User: I'm looking at an antibody Fv, a heavy and a light variable domain, aimed at D-alanine--poly(phosphoribitol) ligase subunit 2 from Actinomycetes. How does the starting design sit on it? H: and L: mark the binder's chains, each numbered straight along its sequence.
Target sequence: MSAAAVHDRVREFVLDSLLLGDADRMPADDDSLLESGVIDSTGILELIEFLEEAFGVHVADDETVPGNLDGINRVVAYVARKQS
Starting design: VH: EVQLQQSGPELVQPGASVKISCKTSGYTYTYYTMHWVKQSHGKSLEWIGGIRTDNGSASYKQSFKDKATLTVDKSSSTAYMELNSLTSEDSAVYYCATYIKGYWGQGTLVTVSA VL: DILLTQSPAILSVSPGERVSFSCRASQSLYGLLHWFQQRINGSPRLLIEYASSSASGIPSRFSGSGSGTDFTLTINSVESEDIADYYCQQSFTYPKTFGSGTKLEIK

A model of the two together, with the target as the first chain:
């Protein structure tokens, strides 16, 4: 799946599920989801479920780190590595 | 198999309220949003709002904020939409949909008679 | 609110013909545009998600293309069961909006 296609799905998830439609709070692609207050510990679990279902990847416990998951671009890059 | 089963058709008087149910079966996701959509006869689809089924947080299109109230009963896997102060303009088919994977209910016809 | 303009309002074709449905957005959606089929008395059915990805169980004669503001749904060989209304829907922002629809008629 192309990076653009992954980006669109991740962006939609952030808007719909984490922000509950509050588009004014939409972070930039490089922004931290944690520092911006968009995601918390429950939101991380929701993100993991989404990634596994949408992209068919397995998110290992040792992969649940900010470098992989704390930002739209980081998530897109992580999915690309898991799908290669 | 995922199914969204809606309550049956409603014939109501102007000024009344109606509460439509949408029961989900076969859906294993913990975190999802149930969306509600209106379709007036011969017209396009209009998004009303959505509700997270895990915590009950809801959002609405501005024009529906005073018309619709969304709730969930997680223990029965049932979402609800209540429409208040009904007028003939509220006569429509109302759908619930997860949107994820494209699961839609069969629709609930609401007819508001004079 | 994002306006989705579908054209034409009605398509009338013979079985086996190729048809294309147009959806144009009032602002860029990236690829966050989806296509639905609705047969008479039926619920909407997801055909194409994210502009070009076929939904589960959708016949291969349906395809989608486009990004940004201009999107196309194509049926490469129309069948009689394809008689329906077709809607585009955007998920780029809230409120989520639908196009006015295109009715497909079979001659």
């Amino acid at each position: 799946m192309s990076a653009a296609a992954v980006h669109d799905r991740v962006r939609e998830f952030v808007l719909d599920s984490l922000l509950l439609g509050d588009a004014d709070r939409m972070p930039a692609d490089d922004d931290s989801l944690l520092e911006s207050g968009v995601i918390d510990s429950t939101g991380i679990l929701e993100l993991i479920e989404f990634l596994e279902e949408a992209f068919g990847v397995h998110v290992a416990d040792d992969e649940t780190v900010p470098g992989n998951l704390d930002g739209i671009n980081r998530v897109v890059a992580y999915v690309a590595r898991k799908q290669s | 198999e995922v199914q969204l089963q809606q309550s049956g058709p409603e014939l109501v008087q102007p000024g009344a309220s109606v509460k439509i149910s949408c029961k989900t079966s076969g859906y294993t996701y913990t975190y999802y949003t149930m969306h509600w959509v209106k379709q007036s006869h011969g017209k396009s689809l209009e998004w009303i709002g959505g509700i997270r089924t895990d915590n009950g947080s809801a959002s609405y299109k501005q024009s529906f904020k005073d018309k619709a109230t969304l709730t969930v009963d997680k223990s029965s896997s049932t979402a609800y939409m209540e429409l208040n102060s009904l007028t003939s303009e509220d006569s429509a088919v109302y759908y619930c949909a997860t949107y994820i994977k494209g699961y839609w209910g069969q629709g609930t016809l609401v007819t508001v008679s004079a | 609110d994002i306006l989705l303009t579908q054209s034409p309002a009605i398509l009338s074709v013979s079985p086996g013909e190729r048809v294309s449905f147009s959806c144009r957005a009032s602002q860029s959606l990236y690829g966050l545009l989806h296509w639905f089929q609705q047969r008479i008395n039926g619920s909407p059915r997801l055909l194409i998600e994210y502009a070009s990805s076929s939904a589960s169980g959708i016949p291969s004669r349906f395809s989608g293309s486009g990004s940004g503001t201009d999107f196309t749904l194509t049926i490469n060989s129309v069948e009689s069961e394809d008689i329906a209304d077709y809607y585009c829907q955007q998920s780029f922002t809230y409120p989520k909006t639908f196009g006015s629809g295109t009715k497909l008629e079979i001659k």

Expert: Every structure and effect we discuss is computed, not measured: each verdict rests on how a structure prediction model scores the interface, so whether any version really binds is unknown. In the starting model, the binder covers a mostly helical, acid-rich face of the target. H:Tyr29 and H:Tyr31 in CDR-H1 pack on target Glu53 and Glu46. H:Arg52 forms a salt bridge with Glu46, and H:Lys101 forms one with Glu53. The light chain covers the target's Asp8 to Asp16 stretch: L:Leu32 packs on Asp8 and Glu12, L:Tyr50 and L:Ser91 hydrogen-bond to Glu12, L:Tyr94 hydrogen-bonds to Asp16, and L:Lys96 forms a salt bridge with Asp16.

User: Start with CDR-L1. Is binding impaired by changing L:Leu32 to Tyr?

Expert: Yes, it is predicted to be badly impaired, so the starting design remains the running best. Leu32 packs on target Asp8 and Glu12. With Tyr the model settles on no reliable placement, so there are no new contacts to read. One inference is that the bulkier, more polar ring fits poorly in a spot that held a compact greasy side chain.

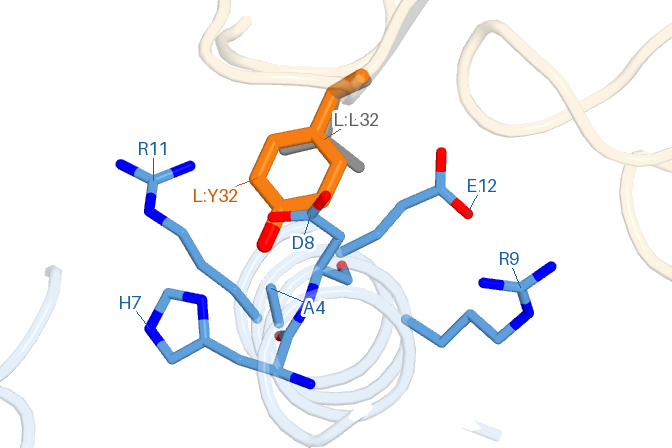
L:Leu32 to Tyr near target Asp8, Arg11 and Glu12, with the old side chain in gray, the new one in orange and the target in blue, laid onto the earlier design's pose. The close-ups each come from a single predicted structure, whose polar contacts are dashed; some don't hold up in repeat predictions, and the text doesn't count them.

User: Next, L:Phe92 to Tyr in CDR-L3. Would you classify predicted binding as increased, decreased or unchanged?

Expert: Increased, by a plain margin in the predictions, so Tyr92 is carried forward. The listed contacts don't explain the gain. Before and after, residue 92 packs on target Arg11 and its backbone hydrogen-bonds to that same residue. Tyr keeps the aromatic ring and adds a polar hydroxyl, but no new contact is recorded for it.

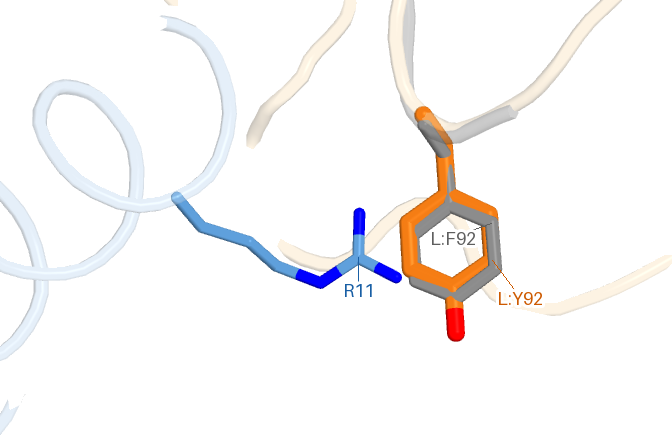
L:Phe92 to Tyr beside target Arg11.

User: With Tyr92 in place, take two substitutions together: H:Tyr31 to Ser in CDR-H1 and L:Leu32 to Phe in CDR-L1. Does predicted binding rise?

Expert: No, it is predicted to fall sharply, and both are dropped. H:Tyr31 had packed on target Glu46, and L:Leu32 on Asp8 and Glu12. The new pose is too uncertain to show what replaces those contacts. Ser is much smaller than Tyr and Phe is bulkier than Leu, so either could plausibly hurt, but this step can't divide the blame.

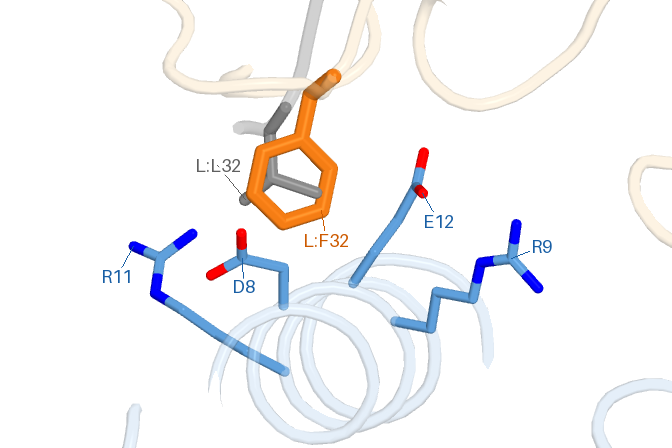
L:Leu32 to Phe near target Asp8, Arg9, Arg11 and Glu12.

User: Now L:Lys96 to Tyr in CDR-L3, where Lys pairs with an acid. Tighter, looser or the same?

Expert: Tighter, by a large predicted margin, and Tyr96 joins the running best. The salt bridge from Lys96 to target Asp16 gives way to a hydrogen bond from Tyr96 to the same residue. Nearby, H:His35 gains a hydrogen bond to Asp16, while H:Ser59 and L:Tyr94 now pack on Leu20. Some contacts go: H:Arg52 no longer packs on Leu20, H:Ser59 loses its hydrogen bond to the Leu20 backbone, and L:Tyr94 leaves Leu15. The likely lesson is that a neutral, polar aromatic suits this spot better than a positive charge.

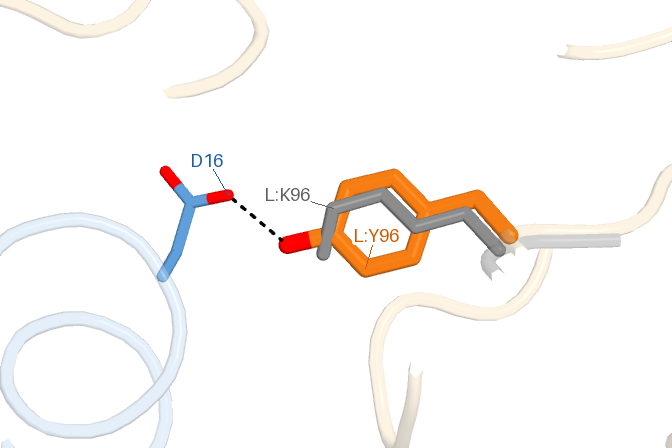
L:Lys96 to Tyr at target Asp16.

User: Does pairing L:Gly31 to Lys in CDR-L1 with L:Tyr94 to Leu in CDR-L3 reduce predicted binding?

Expert: Yes, it is predicted to reduce it severely, so neither stays. Gly31 had offered a backbone hydrogen bond to target Asp8. Tyr94 had hydrogen-bonded to Asp16 and packed on Leu20 and Gly21. No dependable pose emerges for the pair. Leu cannot replace the hydrogen bond from Tyr94's side chain, which may matter, but the share due to Lys31 is unknown.

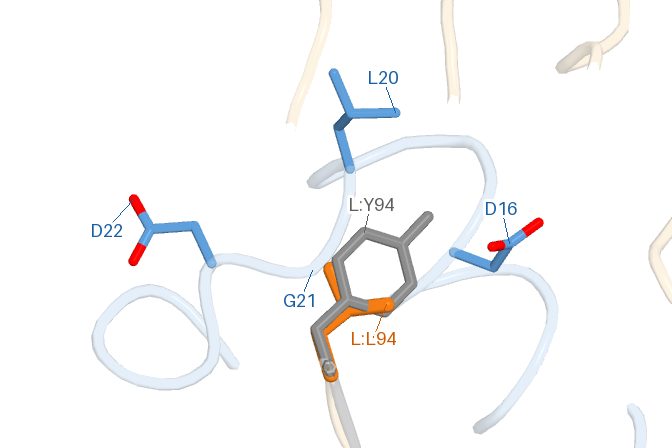
L:Tyr94 to Leu near target Asp16, Leu20, Gly21 and Asp22, laid onto the earlier design's pose.

User: Back to L:Leu32 to Tyr, now with Tyr92 and Tyr96 present. How would you characterise its impact on the bound state?

Expert: The bound state is predicted to be strongly destabilised, and Leu32 stays. This time the contacts can be read. Tyr32 hydrogen-bonds to target Asp8 and packs on Asp8 and Arg11, L:Glu49 gains a salt bridge with Arg9, and L:Tyr50 packs on Asp8. In exchange, L:Gly31 loses its backbone hydrogen bond to Asp8, L:His34 its bond to Glu12, and L:Ser53 its bond to Arg9. The larger side chain probably disturbs its neighbours more than its own contacts repay.

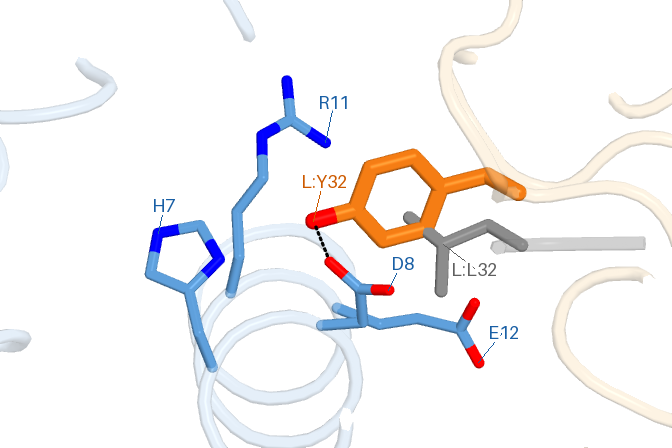
L:Leu32 to Tyr near target His7, Asp8, Arg11 and Glu12.

User: Is binding impaired by H:Tyr31 to Asp in CDR-H1, tried by itself?

Expert: Yes, severely, according to the model, so Tyr31 is kept. In the running best it packs on target Phe13, Ser17 and Glu46. The Asp version has no trustworthy pose. Asp gives up the aromatic ring and brings a negative charge towards Glu46, a likely source of repulsion.

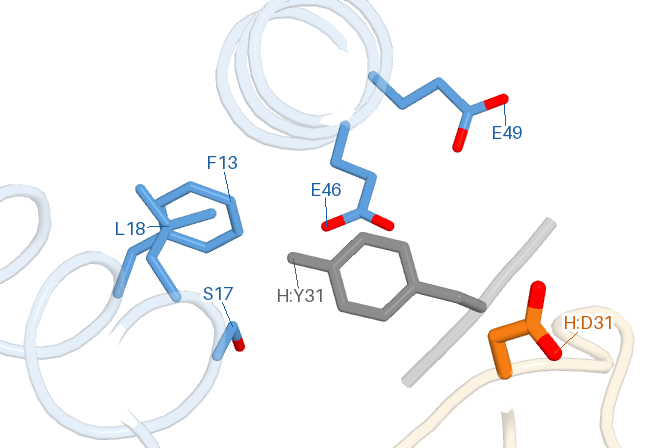
H:Tyr31 to Asp near target Phe13, Ser17, Glu46 and Glu49.

User: And L:Tyr94 to Met in CDR-L3, also alone: increased, decreased or unchanged?

Expert: Decreased, and by a wide predicted margin, so Tyr94 stays. It hydrogen-bonds to target Asp16 and packs on Leu20 and Gly21, whereas the Met pose is too uncertain to read. Met is greasy and flexible, with neither Tyr's ring nor its hydroxyl, which probably leaves Asp16 poorly served.

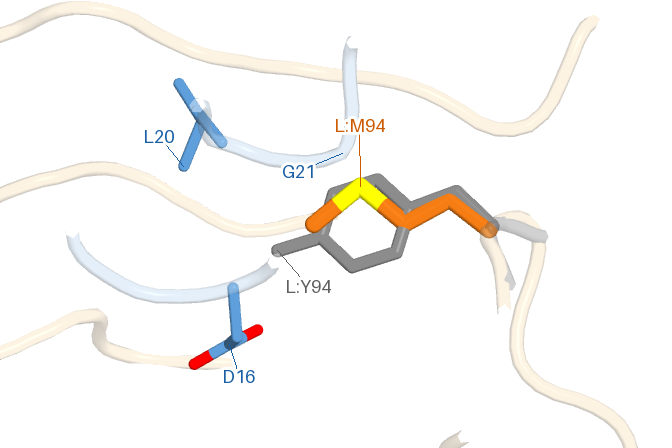
L:Tyr94 to Met near target Asp16, Leu20 and Gly21, laid onto the earlier design's pose.

User: Suppose L:Tyr94 becomes Gln and L:Tyr96 becomes Arg in one step. Does predicted binding rise?

Expert: No, it falls far in the predictions, and both Tyr residues remain. Gln94 keeps the hydrogen bond to target Asp16 and the packing on Gly21 but loses Leu20. Arg96 swaps Tyr96's hydrogen bond to Asp16 for salt bridges with Glu12 and Asp16. H:Ser57 now packs on Leu20, while H:Ser59 no longer does, and H:His35 loses its hydrogen bond to Asp16. Added charge pairing evidently doesn't make up for losing two aromatics, though the step can't say which loss matters more.

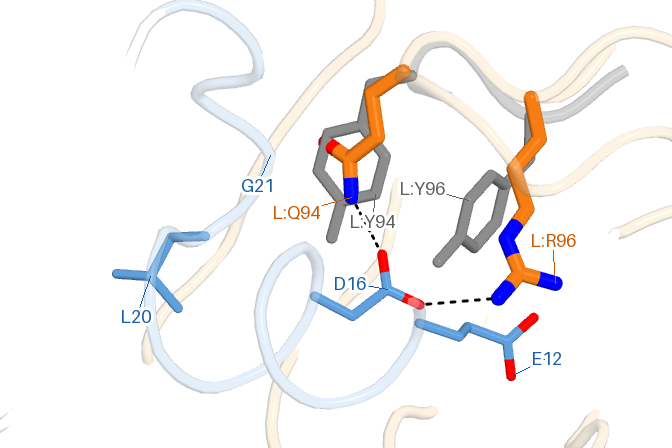
L:Tyr94 to Gln and L:Tyr96 to Arg near target Glu12, Asp16, Leu20 and Gly21.

User: Give a verdict on H:Ala58 to Thr in CDR-H2: tighter, looser or the same?

Expert: About the same, by prediction, so Ala58 simply stays. Either residue makes only marginal contact with target Leu20. A small side chain at the rim has little to gain or lose here, which fits the flat result.

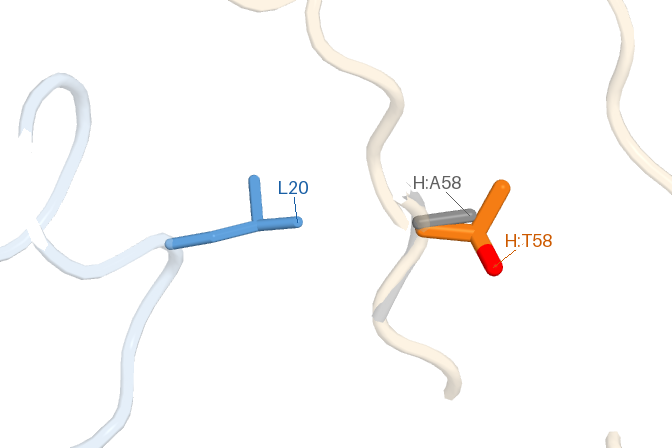
H:Ala58 to Thr near target Leu20.

User: Does H:Tyr29 to Phe in CDR-H1 reduce predicted binding? It removes only a hydroxyl.

Expert: Yes, it is predicted to reduce it greatly, and Tyr29 is retained. Tyr29 packs on target Glu53, but the Phe version gives no firm pose. The ring survives, so the missing polar hydroxyl beside an acidic residue is the natural suspect, though the recorded packing alone doesn't prove it.

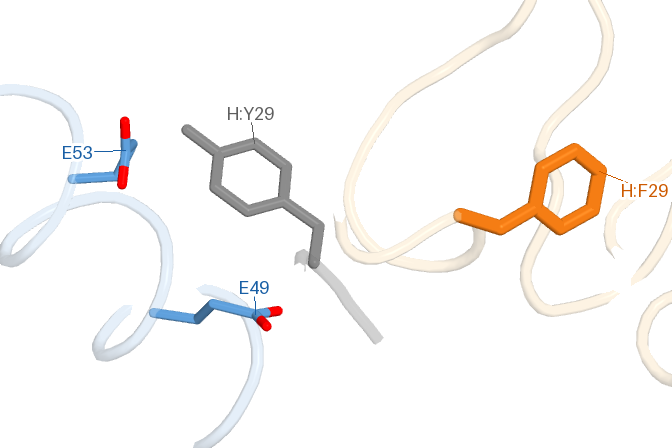
H:Tyr29 to Phe near target Glu49 and Glu53, laid onto the earlier design's pose.

User: How would H:Tyr31 to Thr, combined with L:Leu32 to Tyr, affect the bound state?

Expert: The bound state is predicted to be strongly destabilised, so both originals stay. H:Tyr31 packs on target Phe13, Ser17 and Glu46, and L:Leu32 on Asp8 and Glu12; the double variant has no clear pose. L:Leu32 to Tyr was already harmful alone on this same background, so the added cost of the small Thr can't be read off.

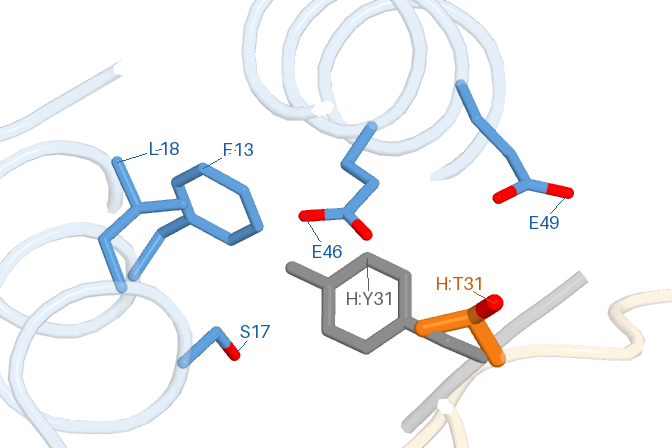
H:Tyr31 to Thr near target Phe13, Ser17, Glu46 and Glu49, laid onto the earlier design's pose.

User: Now two small changes at once: H:Gly50 to Ala in CDR-H2 and L:Thr93 to Ala in CDR-L3. Is binding impaired?

Expert: Not at all; it is predicted to be plainly enhanced, and both substitutions are carried forward. The contacts offer little explanation. Residue H:50 only grazes target Leu20 before and after, and L:93 goes from slight contact with Leu15 and Ala23 to Leu15 alone. The gain belongs to the pair, since neither was tested separately.

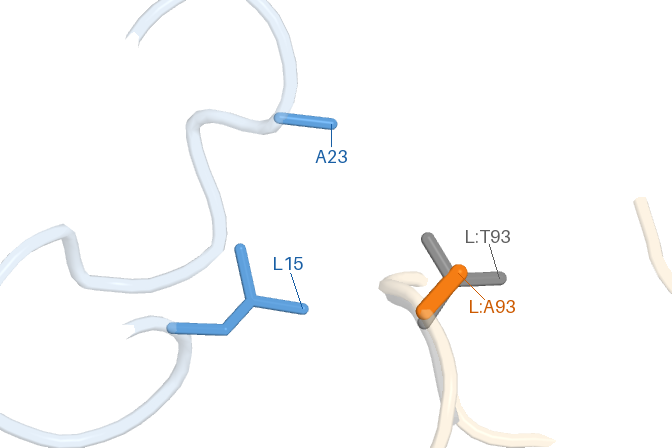
L:Thr93 to Ala near target Leu15 and Ala23.

User: What if L:Tyr92 and L:Tyr94 both become Phe: increased, decreased or unchanged?

Expert: Decreased, heavily, in the model's estimate, so both Tyr residues stay. Tyr92 packs on target Arg11 and hydrogen-bonds to it through its backbone; Tyr94 hydrogen-bonds to Asp16 and packs on Leu20 and Gly21. The new pose is unreliable. Phe keeps both rings but cannot keep Tyr94's side-chain hydrogen bond, a plausible cause, although the two changes aren't separated.

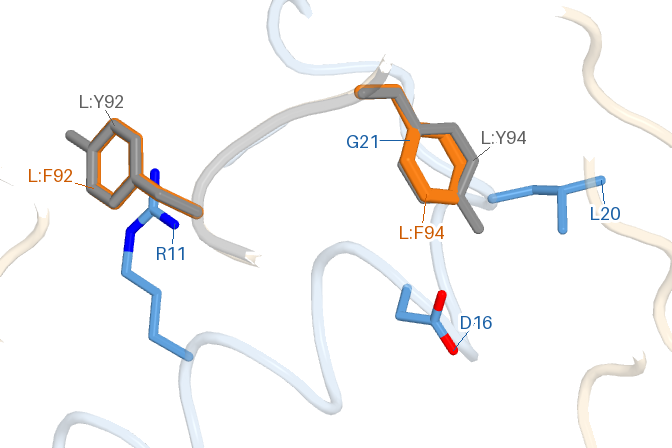
L:Tyr92 to Phe and L:Tyr94 to Phe near target Arg11, Asp16, Leu20 and Gly21, laid onto the earlier design's pose.

User: Finally, H:Ala50 to Phe in CDR-H2. Does predicted binding rise?

Expert: No, it is predicted to drop steeply, and Ala50 stays. Ala50 only brushes target Leu20, and the Phe version has no confident placement. A large ring probably has no room where a tiny side chain sat.

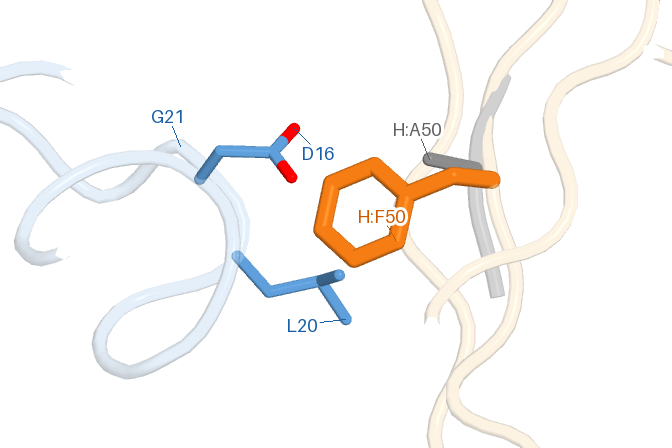
H:Ala50 to Phe near target Asp16, Leu20 and Gly21, laid onto the earlier design's pose.

User: So which design ends up on top?

Expert: The running best after the H:Gly50 to Ala and L:Thr93 to Ala step. It also carries L:Phe92 to Tyr and L:Lys96 to Tyr, and is predicted to bind far better than the start.
Final design: VH: EVQLQQSGPELVQPGASVKISCKTSGYTYTYYTMHWVKQSHGKSLEWIGAIRTDNGSASYKQSFKDKATLTVDKSSSTAYMELNSLTSEDSAVYYCATYIKGYWGQGTLVTVSA VL: DILLTQSPAILSVSPGERVSFSCRASQSLYGLLHWFQQRINGSPRLLIEYASSSASGIPSRFSGSGSGTDFTLTINSVESEDIADYYCQQSYAYPYTFGSGTKLEIK

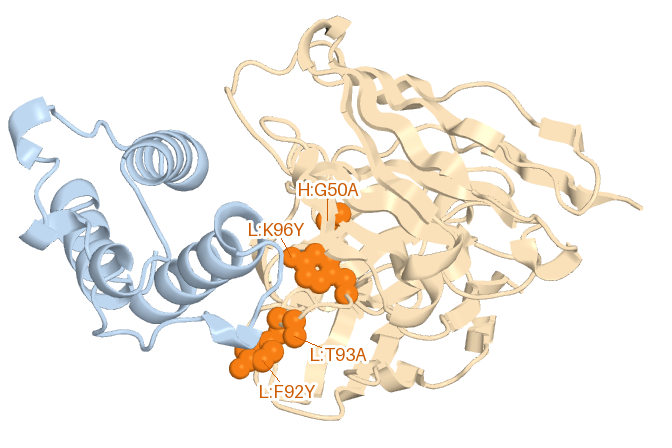
The whole final complex, target pale blue and binder pale orange, with the side chains that differ from the start as orange spheres.

User: What does this target want from a binder, then?

Expert: The predictions favor aromatic side chains with a hydroxyl, set against an acidic surface. On the light chain, Tyr94 and Tyr96 both hydrogen-bond to target Asp16. Every replacement tried at 94 came out far worse, though only Met was tested alone. At 96, Tyr clearly beat Lys, and Arg failed in company with Gln94. Tyr is also favored at 92, beside Arg11, for reasons the contacts don't show.

On the heavy chain, keep Tyr29 by Glu53 and Tyr31 by Phe13 and Glu46. Phe at 29 and Asp at 31 each failed alone; Ser and Thr at 31 failed only alongside changes at L:32. That light-chain position favors compact, greasy Leu over Tyr, and probably over Phe. H:50 wants something small: Ala did well alongside L:Thr93 to Ala, while Phe did badly. H:58 tolerates Ala or Thr.

Positive charge still has a place: in the final model, H:Arg52 pairs with Glu46 and H:Lys101 with Glu12, though neither was varied. What to avoid is extra negative charge near Glu46, bulk at tight spots, and trading a well-placed Tyr for a salt bridge or a purely greasy side chain.